User: Which surface of the bacterial bis(5'-nucleosyl)-tetraphosphatase (symmetrical) does this nanobody cover?

Target: MTEELKDIRKDLSKKLKKERFEHTIGVMYTASSLAMCYDEDIQKALTAGLLHDCGKYCSSKDQIKLCRKYKISLTDSELEMPALIHAKLGAYLARHEYKIEDQDIIDAITYHTTGRPGMTLLEKIIYIADYIEPNRKLIPGLAEIRSIVFQDIDRAVYLSAQRTVRYLKDGGRAVDPMTISTCEYYKK

Starting nanobody: QVQLQESGGGLVQAGGSLRLSCTTSGFTSGVYVISWFRQAPGEEREFVGAISNDDGATDYADSVEGRFTISRDNAKNTFYLQMNSLKTEDTAVYYCARGDLSLGYPGDEDYIDVWGQGTQVTVSS

The predicted pose of the binder on its target:
Amino acid sequence: MTEELKDIRKDLSKKLKKERFEHTIGVMYTASSLAMCYDEDIQKALTAGLLHDCGKYCSSKDQIKLCRKYKISLTDSELEMPALIHAKLGAYLARHEYKIEDQDIIDAITYHTTGRPGMTLLEKIIYIADYIEPNRKLIPGLAEIRSIVFQDIDRAVYLSAQRTVRYLKDGGRAVDPMTISTCEYYKK
Amino acid sequence: QVQLQESGGGLVQAGGSLRLSCTTSGFTSGVYVISWFRQAPGEEREFVGAISNDDGATDYADSVEGRFTISRDNAKNTFYLQMNSLKTEDTAVYYCARGDLSLGYPGDEDYIDVWGQGTQVTVSS
């Protein structure tokens, strides 16, 4: 881990609540392990994983205020589902506060909640690491996804997206169109 | 409409036990998690524990593990929080809640889409 990443880790440990920070570390090392497995850049995976939730240091109401201040456009779907907003805010913070210039890392942060069709390997790694990291304990179907993720990451992405779509529909909640597109793209 | 109703709160002596109930209504089929939170006066609301309706798997905060047990009775659409070996520090308003763990953590309130009204638990010395 570079000295820059150690400094970022220290800053996030002060800003994020304990459980969010422990999750962040879980994602960081799960993503690096997937990068080892799939021959992705380990440093990119560590960086994107460490920063993926950096927008979660404040409430959703405060996140909306920050998006307005920074002129980050939010869709109608994102305003209806505040849990999605931190990804765009986090991408902005990664670039402007933490000086990340690598667009692959920025895109992995941006799309880590919904995915998108045709994700890069790094984007898939961060998306699924967020779902499966070792601190996750209660996600239905988690054991199945964990059992295949190191062999078939596209299948793991599909199962995670399908589960998200089903949960939201069963709860009578709107589903972000990008999440539906991710699910359809990776279905096979 | 999805609704949650807590009951069973009250006054209990330290070392005693109490069982809270969370009755659910309007739930559709599918997989969800029921979480318990508590809030003491002047404190932030904190995670207590959670149960998946799929396989019955549970998770607990360190402060209550070994003392509290979450269970369910699907025939009654009810979830229970069994609290044993109660301490004065357990005094709080207890809430049940539903959330989507695929979007967050059991202790992350931003992913809670339905809250109950809360029930007071007071543990006397």
């Amino acid at each position: 881990m570079t000295e820059e990443l150690k400094d970022i880790r220290k800053d996030l440990s002060k800003k994020l609540k304990k459980e969010r920070f422990e999750h962040t570390i879980g994602v960081m090392y799960t993503a690096s392990s997937l990068a080892m497995c799939y021959d992705e850049d380990i440093q990119k995976a560590l960086t994107a994983g460490l920063l993926h939730d950096c927008g979660k240091y404040c409430s959703s109401k405060d996140q909306i205020k920050l998006c307005r201040k920074y002129k980050i456009s939010l869709t109608d779907s994102e305003l209806e589902m505040p849990a999605l907003i931190h990804a765009k805010l986090g991408a902005y913070l990664a670039r402007h506060e933490y000086k990340i210039e690598d667009q692959d890392i920025i895109d992995a942060i941006t799309y880590h909640t919904t995915g998108r069709p045709g994700m890069t390997l790094l984007e898939k790694i961060i998306y699924i690491a967020d779902y499966i990291e070792p601190n996750r304990k209660l996600i239905p179907g988690l054991a199945e996804i964990r059992s295949i993720v190191f062999q078939d990451i596209d299948r793991a992405v599909y199962l995670s997206a399908q589960r998200t779509v089903r949960y939201l529909k069963d709860g009578g909640r709107a589903v972000d169109p990008m999440t539906i597109s991710t699910c359809e793209y990776y279905k096979k | 409409q999805v609704q949650l109703q807590e009951s069973g709160g009250g006054l209990v002596q330290a070392g005693g036990s109490l069982r809270l109930s969370c009755t659910t209504s309007g739930f559709t089929s599918g997989v969800y998690v029921i979480s318990w939170f508590r809030q003491a006066p002047g404190e932030e609301r904190e995670f207590v524990g959670a149960i998946s309706n799929d396989d019955g798997a549970t998770d607990y905060a360190d402060s209550v593990e070994g003392r509290f047990t979450i269970s369910r009775d699907n025939a009654k659409n009810t979830f229970y929080l069994q609290m044993n070996s109660l301490k004065t520090e357990d005094t709080a308003v207890y809430y049940c809640a539903r959330g989507d763990l695929s979007l967050g953590y059991p202790g992350d309130e931003d992913y809670i889409d339905v809250w109950g009204q809360g029930t007071q638990v007071t543990v006397s010395s």

Reply: It covers the target's R136 to P140 loop, a helical stretch around Y167 with R173 nearby, and a basic patch containing R20 and K56. CDR3 supplies most of the contacts. Numbering is sequential along each chain, with no antibody scheme. All structures and binding outcomes here are computed predictions, not measurements.

User: What does Y105Q do?

Reply: The binder's Y105, in CDR3, only grazes target E19, H23 and R136. The variant ranks about level with the parent, meaning the best design so far, and is not kept. Glutamine lies against target H23 and hydrogen-bonds to it, without evident advantage.

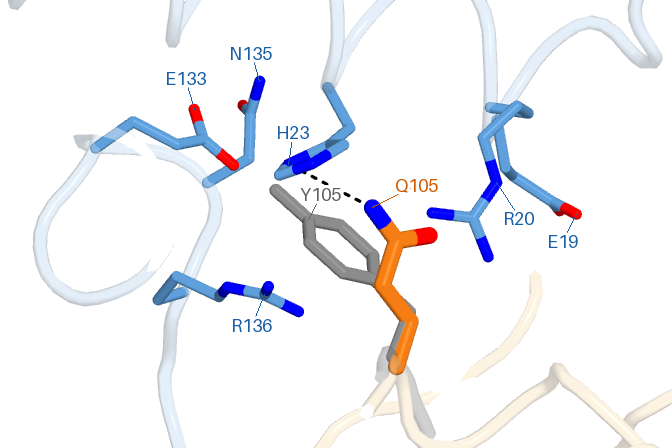
Y105Q near target E19, H23 and R136, with the old side chain gray, the new one orange and target residues blue. These views use one predicted model apiece and draw its polar contacts as dashes; a bond that most other predictions lack is treated as absent in the text.

User: What about D100E?

Reply: D100, in CDR3, rests against target Y167. This replacement is predicted to improve binding and joins the parent. Glutamate keeps that contact, while binder D62 gains a salt bridge to target K18 and binder S102 meets target I139. The longer side chain may let the nanobody settle differently.

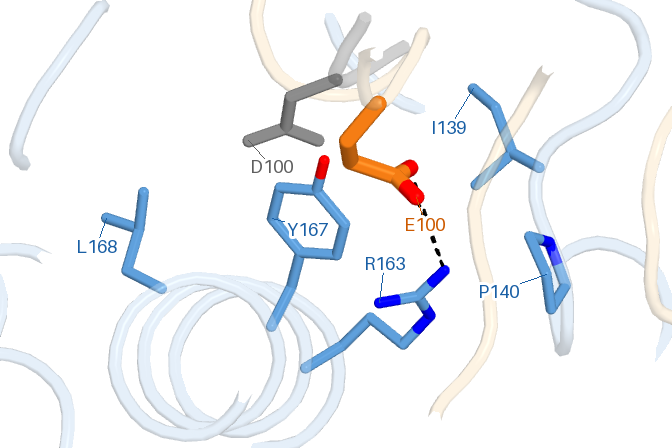
D100E with target I139, Y167 and L168.

User: And Y105S?

Reply: In this parent, binder Y105 lies against target E19, H23 and R136 and hydrogen-bonds to the N135 backbone. The variant ranks lower, so tyrosine stays. Serine makes no lasting contact, and the links just gained to target K18 and I139 disappear, although binder Y111 adds a hydrogen bond to target K56. Serine is probably too short to reach a surface that tyrosine and glutamine can touch.

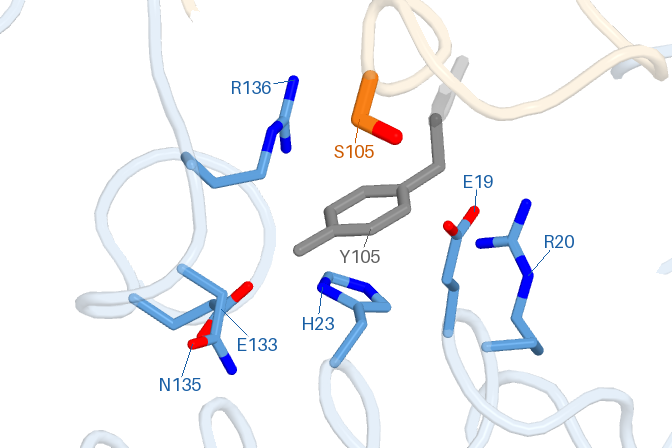
Y105S with target E19, H23, N135 and R136.

User: How does D59R+D113L fare?

Reply: D59, in CDR2, forms a salt bridge with target K137. D113, in CDR3, forms another with target R173 and hydrogen-bonds to Y167. The pair is strongly disfavored by the calculation and is dropped. No reliable binding arrangement emerges. Removing two acids that face basic residues is a plausible cause, but neither replacement can be blamed alone.

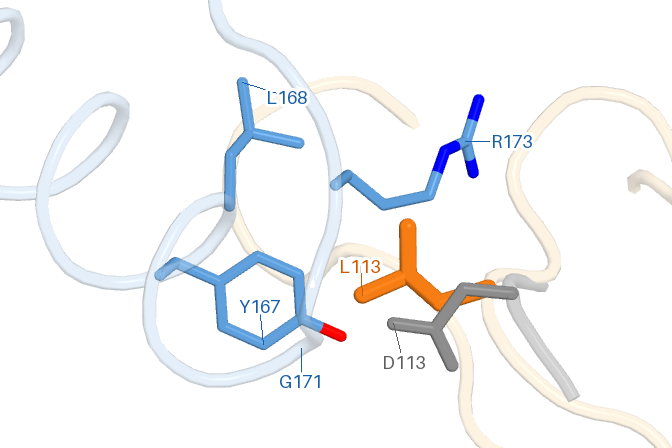
D113L with target Y167 and R173.

User: What happens with S52N+D54Y?

Reply: Both sit in CDR2, where S52 has no consistent target contact and D54 just brushes target P140. The variant ranks higher and becomes the parent. N52 hydrogen-bonds to the backbone of target L138, and Y54 leans on target P140. Aromatic rings suit proline surfaces, so either replacement could contribute. CDR3 also adjusts: E100 trades target Y167 for R173, binder S102 and P106 gain contacts, and binder L101 loses a backbone hydrogen bond to target R136.

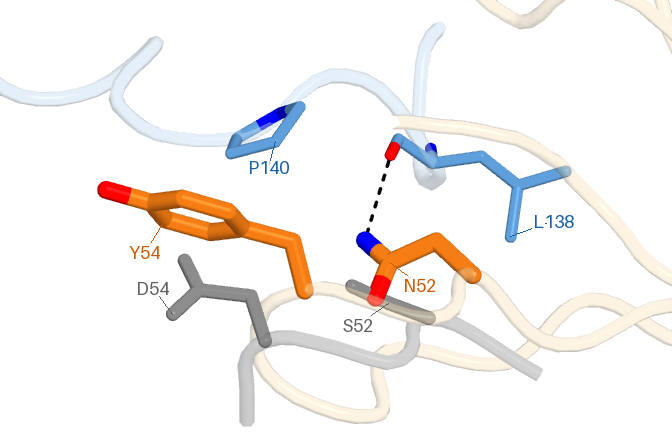
S52N+D54Y with target L138 and P140.

User: And A50L+D59W?

Reply: In CDR2, A50 lightly touches target L138, while D59 contacts that leucine and pairs with target K137. These replacements are predicted to impair binding severely, and the parent stands. The nanobody cannot be placed with confidence. Crowding, the missing acid or both may be responsible.

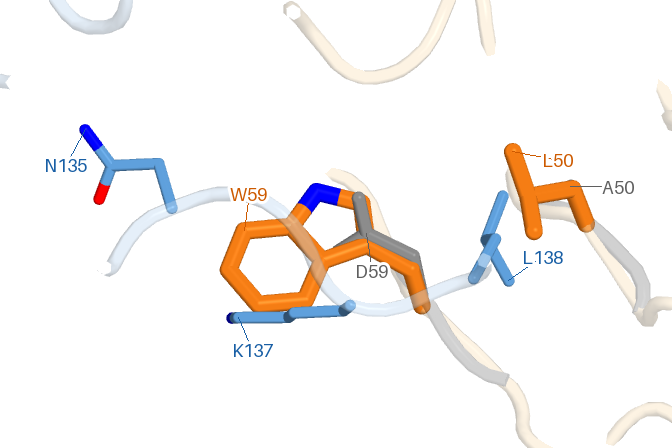
A50L+D59W laid onto the parent's pose, with target K137 and L138.

User: What does V33I change?

Reply: V33, in CDR1, sits against target L138. The ranking is essentially unchanged, so valine stays. Isoleucine touches the same leucine, suggesting that its extra carbon adds little.

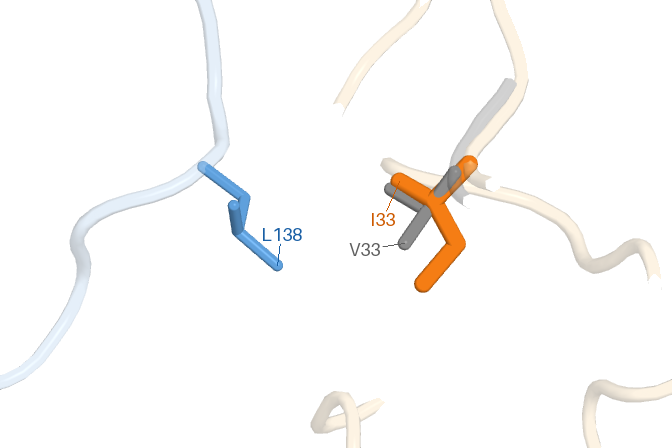
V33I with target L138.

User: What about going back with E100D?

Reply: Binder E100 now lies against target R173. The reversal is neither favored nor disfavored by the calculation, and glutamate is retained. Aspartate contacts target L168 instead. The earlier advantage of glutamate therefore seems to depend on the surrounding sequence.

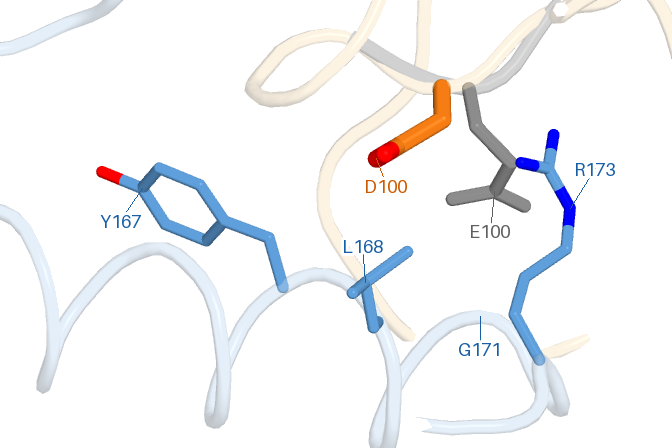
E100D with target L168 and R173.

User: How about S102Y?

Reply: S102, in CDR3, touches T164 and Y167 on the target helix. The variant ranks alongside the parent and is not adopted. Tyrosine keeps both contacts and also reaches target Y131 and I139. The contacts do not explain why this wider reach brings no gain.

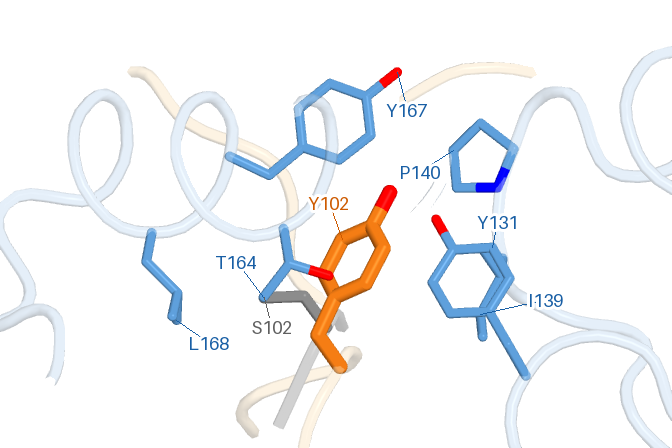
S102Y with target Y131, I139, T164 and Y167.

User: What comes of I51W+D59F?

Reply: In CDR2, I51 skims target L138, and D59 contacts it while bridging to target K137. The calculation disfavors this variant, which is set aside. Tryptophan finds no stable partner, and phenylalanine keeps target L138 but loses K137. Every variant lacking binder D59 ranks lower, which suggests that the salt bridge matters, though each carries a second replacement.

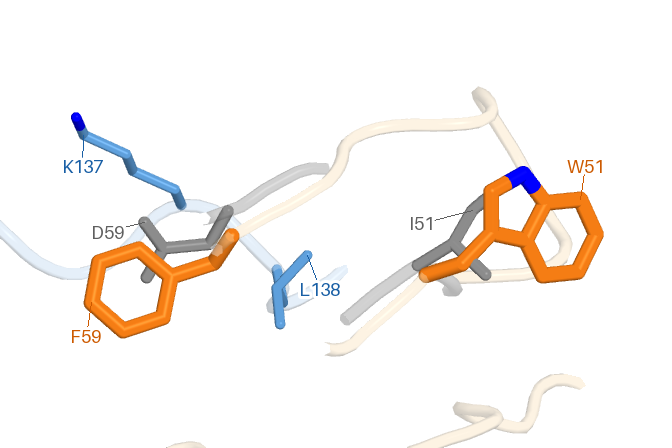
I51W+D59F with target K137 and L138.

User: And V31I+D108I?

Reply: V31, in CDR1, contacts target P140 and Y167, while D108, in CDR3, forms salt bridges with target R20 and K56. The variant ranks far lower and is discarded. I31 keeps the same partners, but the nanobody shifts and I108 lands against target Y167 and L168. Other contacts form, while the bridge to target K18 is among those lost. Losing the acid probably releases CDR3 from the basic patch, although its effect is not isolated.

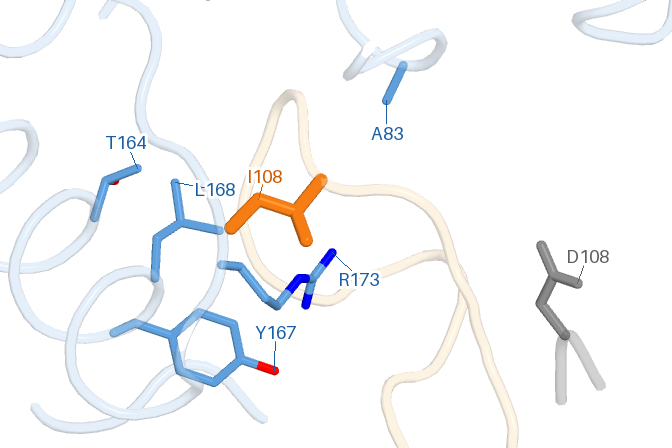
D108I with target Y167 and L168, the parent laid onto the new pose.

User: What does S29F do?

Reply: S29, in CDR1, has only glancing contact with target D170 and G171. Predicted binding stays about the same, and serine remains. Phenylalanine merely brushes target D170, so this position seems too peripheral for a ring to help.

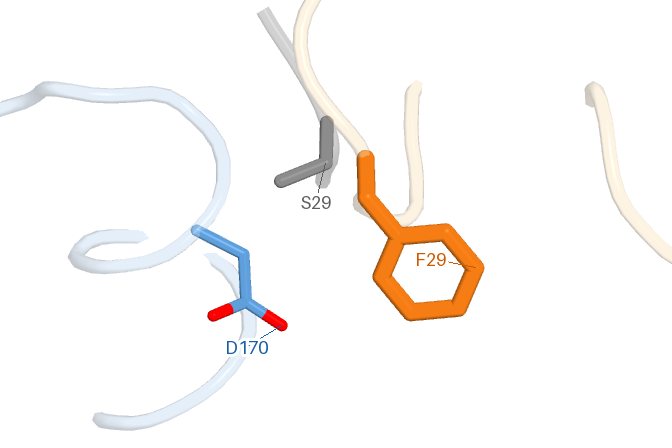
S29F with target D170.

User: How does E100V+L101Y compare?

Reply: In CDR3, E100 touches target R173, and L101 nestles against target L138, I139 and P140. The variant ranks about even with the parent, which is kept. V100 contacts target G171 and R173, while Y101 turns to target T164. Binder L103 gains contact with target Y131 and a backbone hydrogen bond to R136, perhaps offsetting the lost leucine contacts.

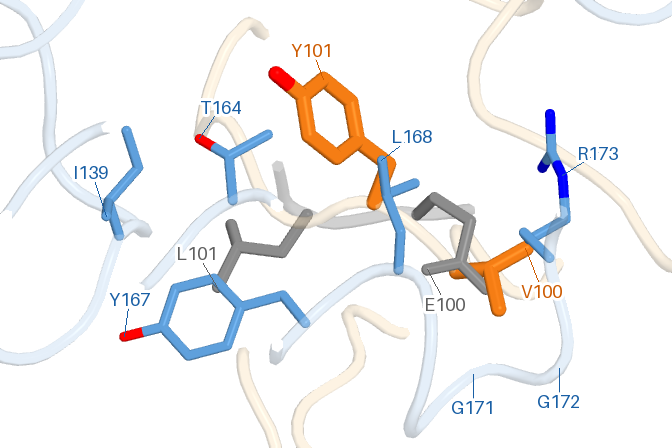
E100V+L101Y with target I139, T164, G171 and R173.

User: What about D55F?

Reply: D55, in CDR2, is at the fringe of target P140. This replacement is predicted to impair binding greatly and is not carried forward. Phenylalanine settles on the proline, and binder Y54 loses its contact there. The rings may compete for one small surface, though that swap may not explain so large a drop.

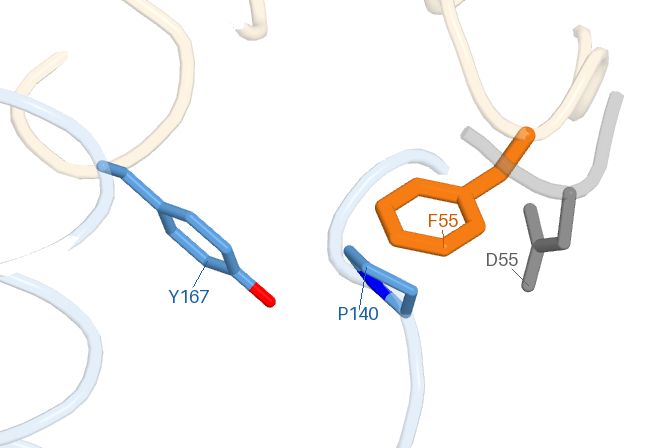
D55F with target P140 and Y167.

User: And S102V?

Reply: Binder S102 still rests against target T164 and Y167. The calculation favors valine, and this variant becomes the parent. Its partners are unchanged, so the gain plausibly comes from a compact nonpolar group fitting the threonine methyl and aromatic ring better than polar serine or bulky tyrosine does.

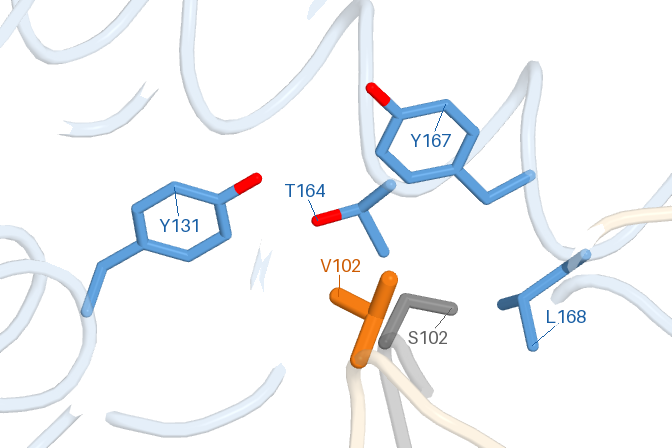
S102V with target T164 and Y167.

User: Which design ranks highest overall?

Reply: The nanobody carrying S52N+D54Y+D100E+S102V ranks far higher than the start, and its interface is predicted with confidence.

Final sequence: QVQLQESGGGLVQAGGSLRLSCTTSGFTSGVYVISWFRQAPGEEREFVGAINNYDGATDYADSVEGRFTISRDNAKNTFYLQMNSLKTEDTAVYYCARGELVLGYPGDEDYIDVWGQGTQVTVSS

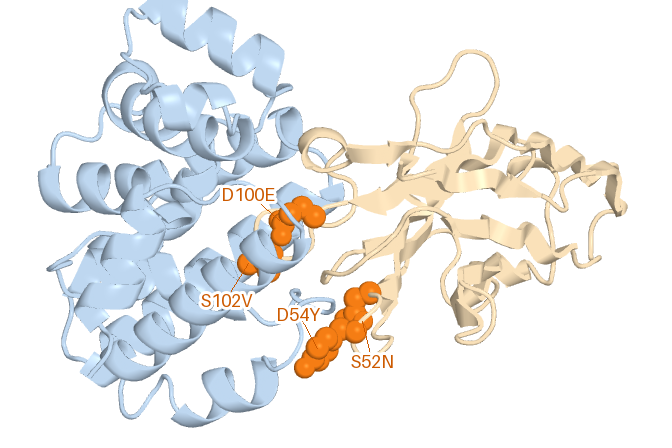
The whole final complex, with the target pale blue, the binder pale orange and side chains that differ from the start as orange spheres.

User: What does this target want from a binder?

Reply: The predictions favor acids facing its basic residues. Binder D59 pairs with target K137, D62 with K18, D108 with R20 and K56, D110 with K56, and D113 with R173.

They also favor close nonpolar contact on two surfaces. The target's L138 to P140 stretch takes binder V33, L101, P106 and the ring of Y54, with binder N52 hydrogen-bonding to its backbone. The target helix around T164 and Y167 takes compact side chains, as in binder V31 and V102. Elsewhere, binder position 105 appears to need enough length to reach target H23, and binder Y111 lies against target K56 and A83.

The predictions argue against shortening binder position 105 to serine or adding a ring at position 55 beside Y54. They also suggest keeping binder D59, D108 and D113, though that evidence comes from paired replacements. Extra bulk at binder positions 29, 33 and 102 brings no predicted benefit by itself, so matching the local shape and charge appears to matter more than touching more of the target.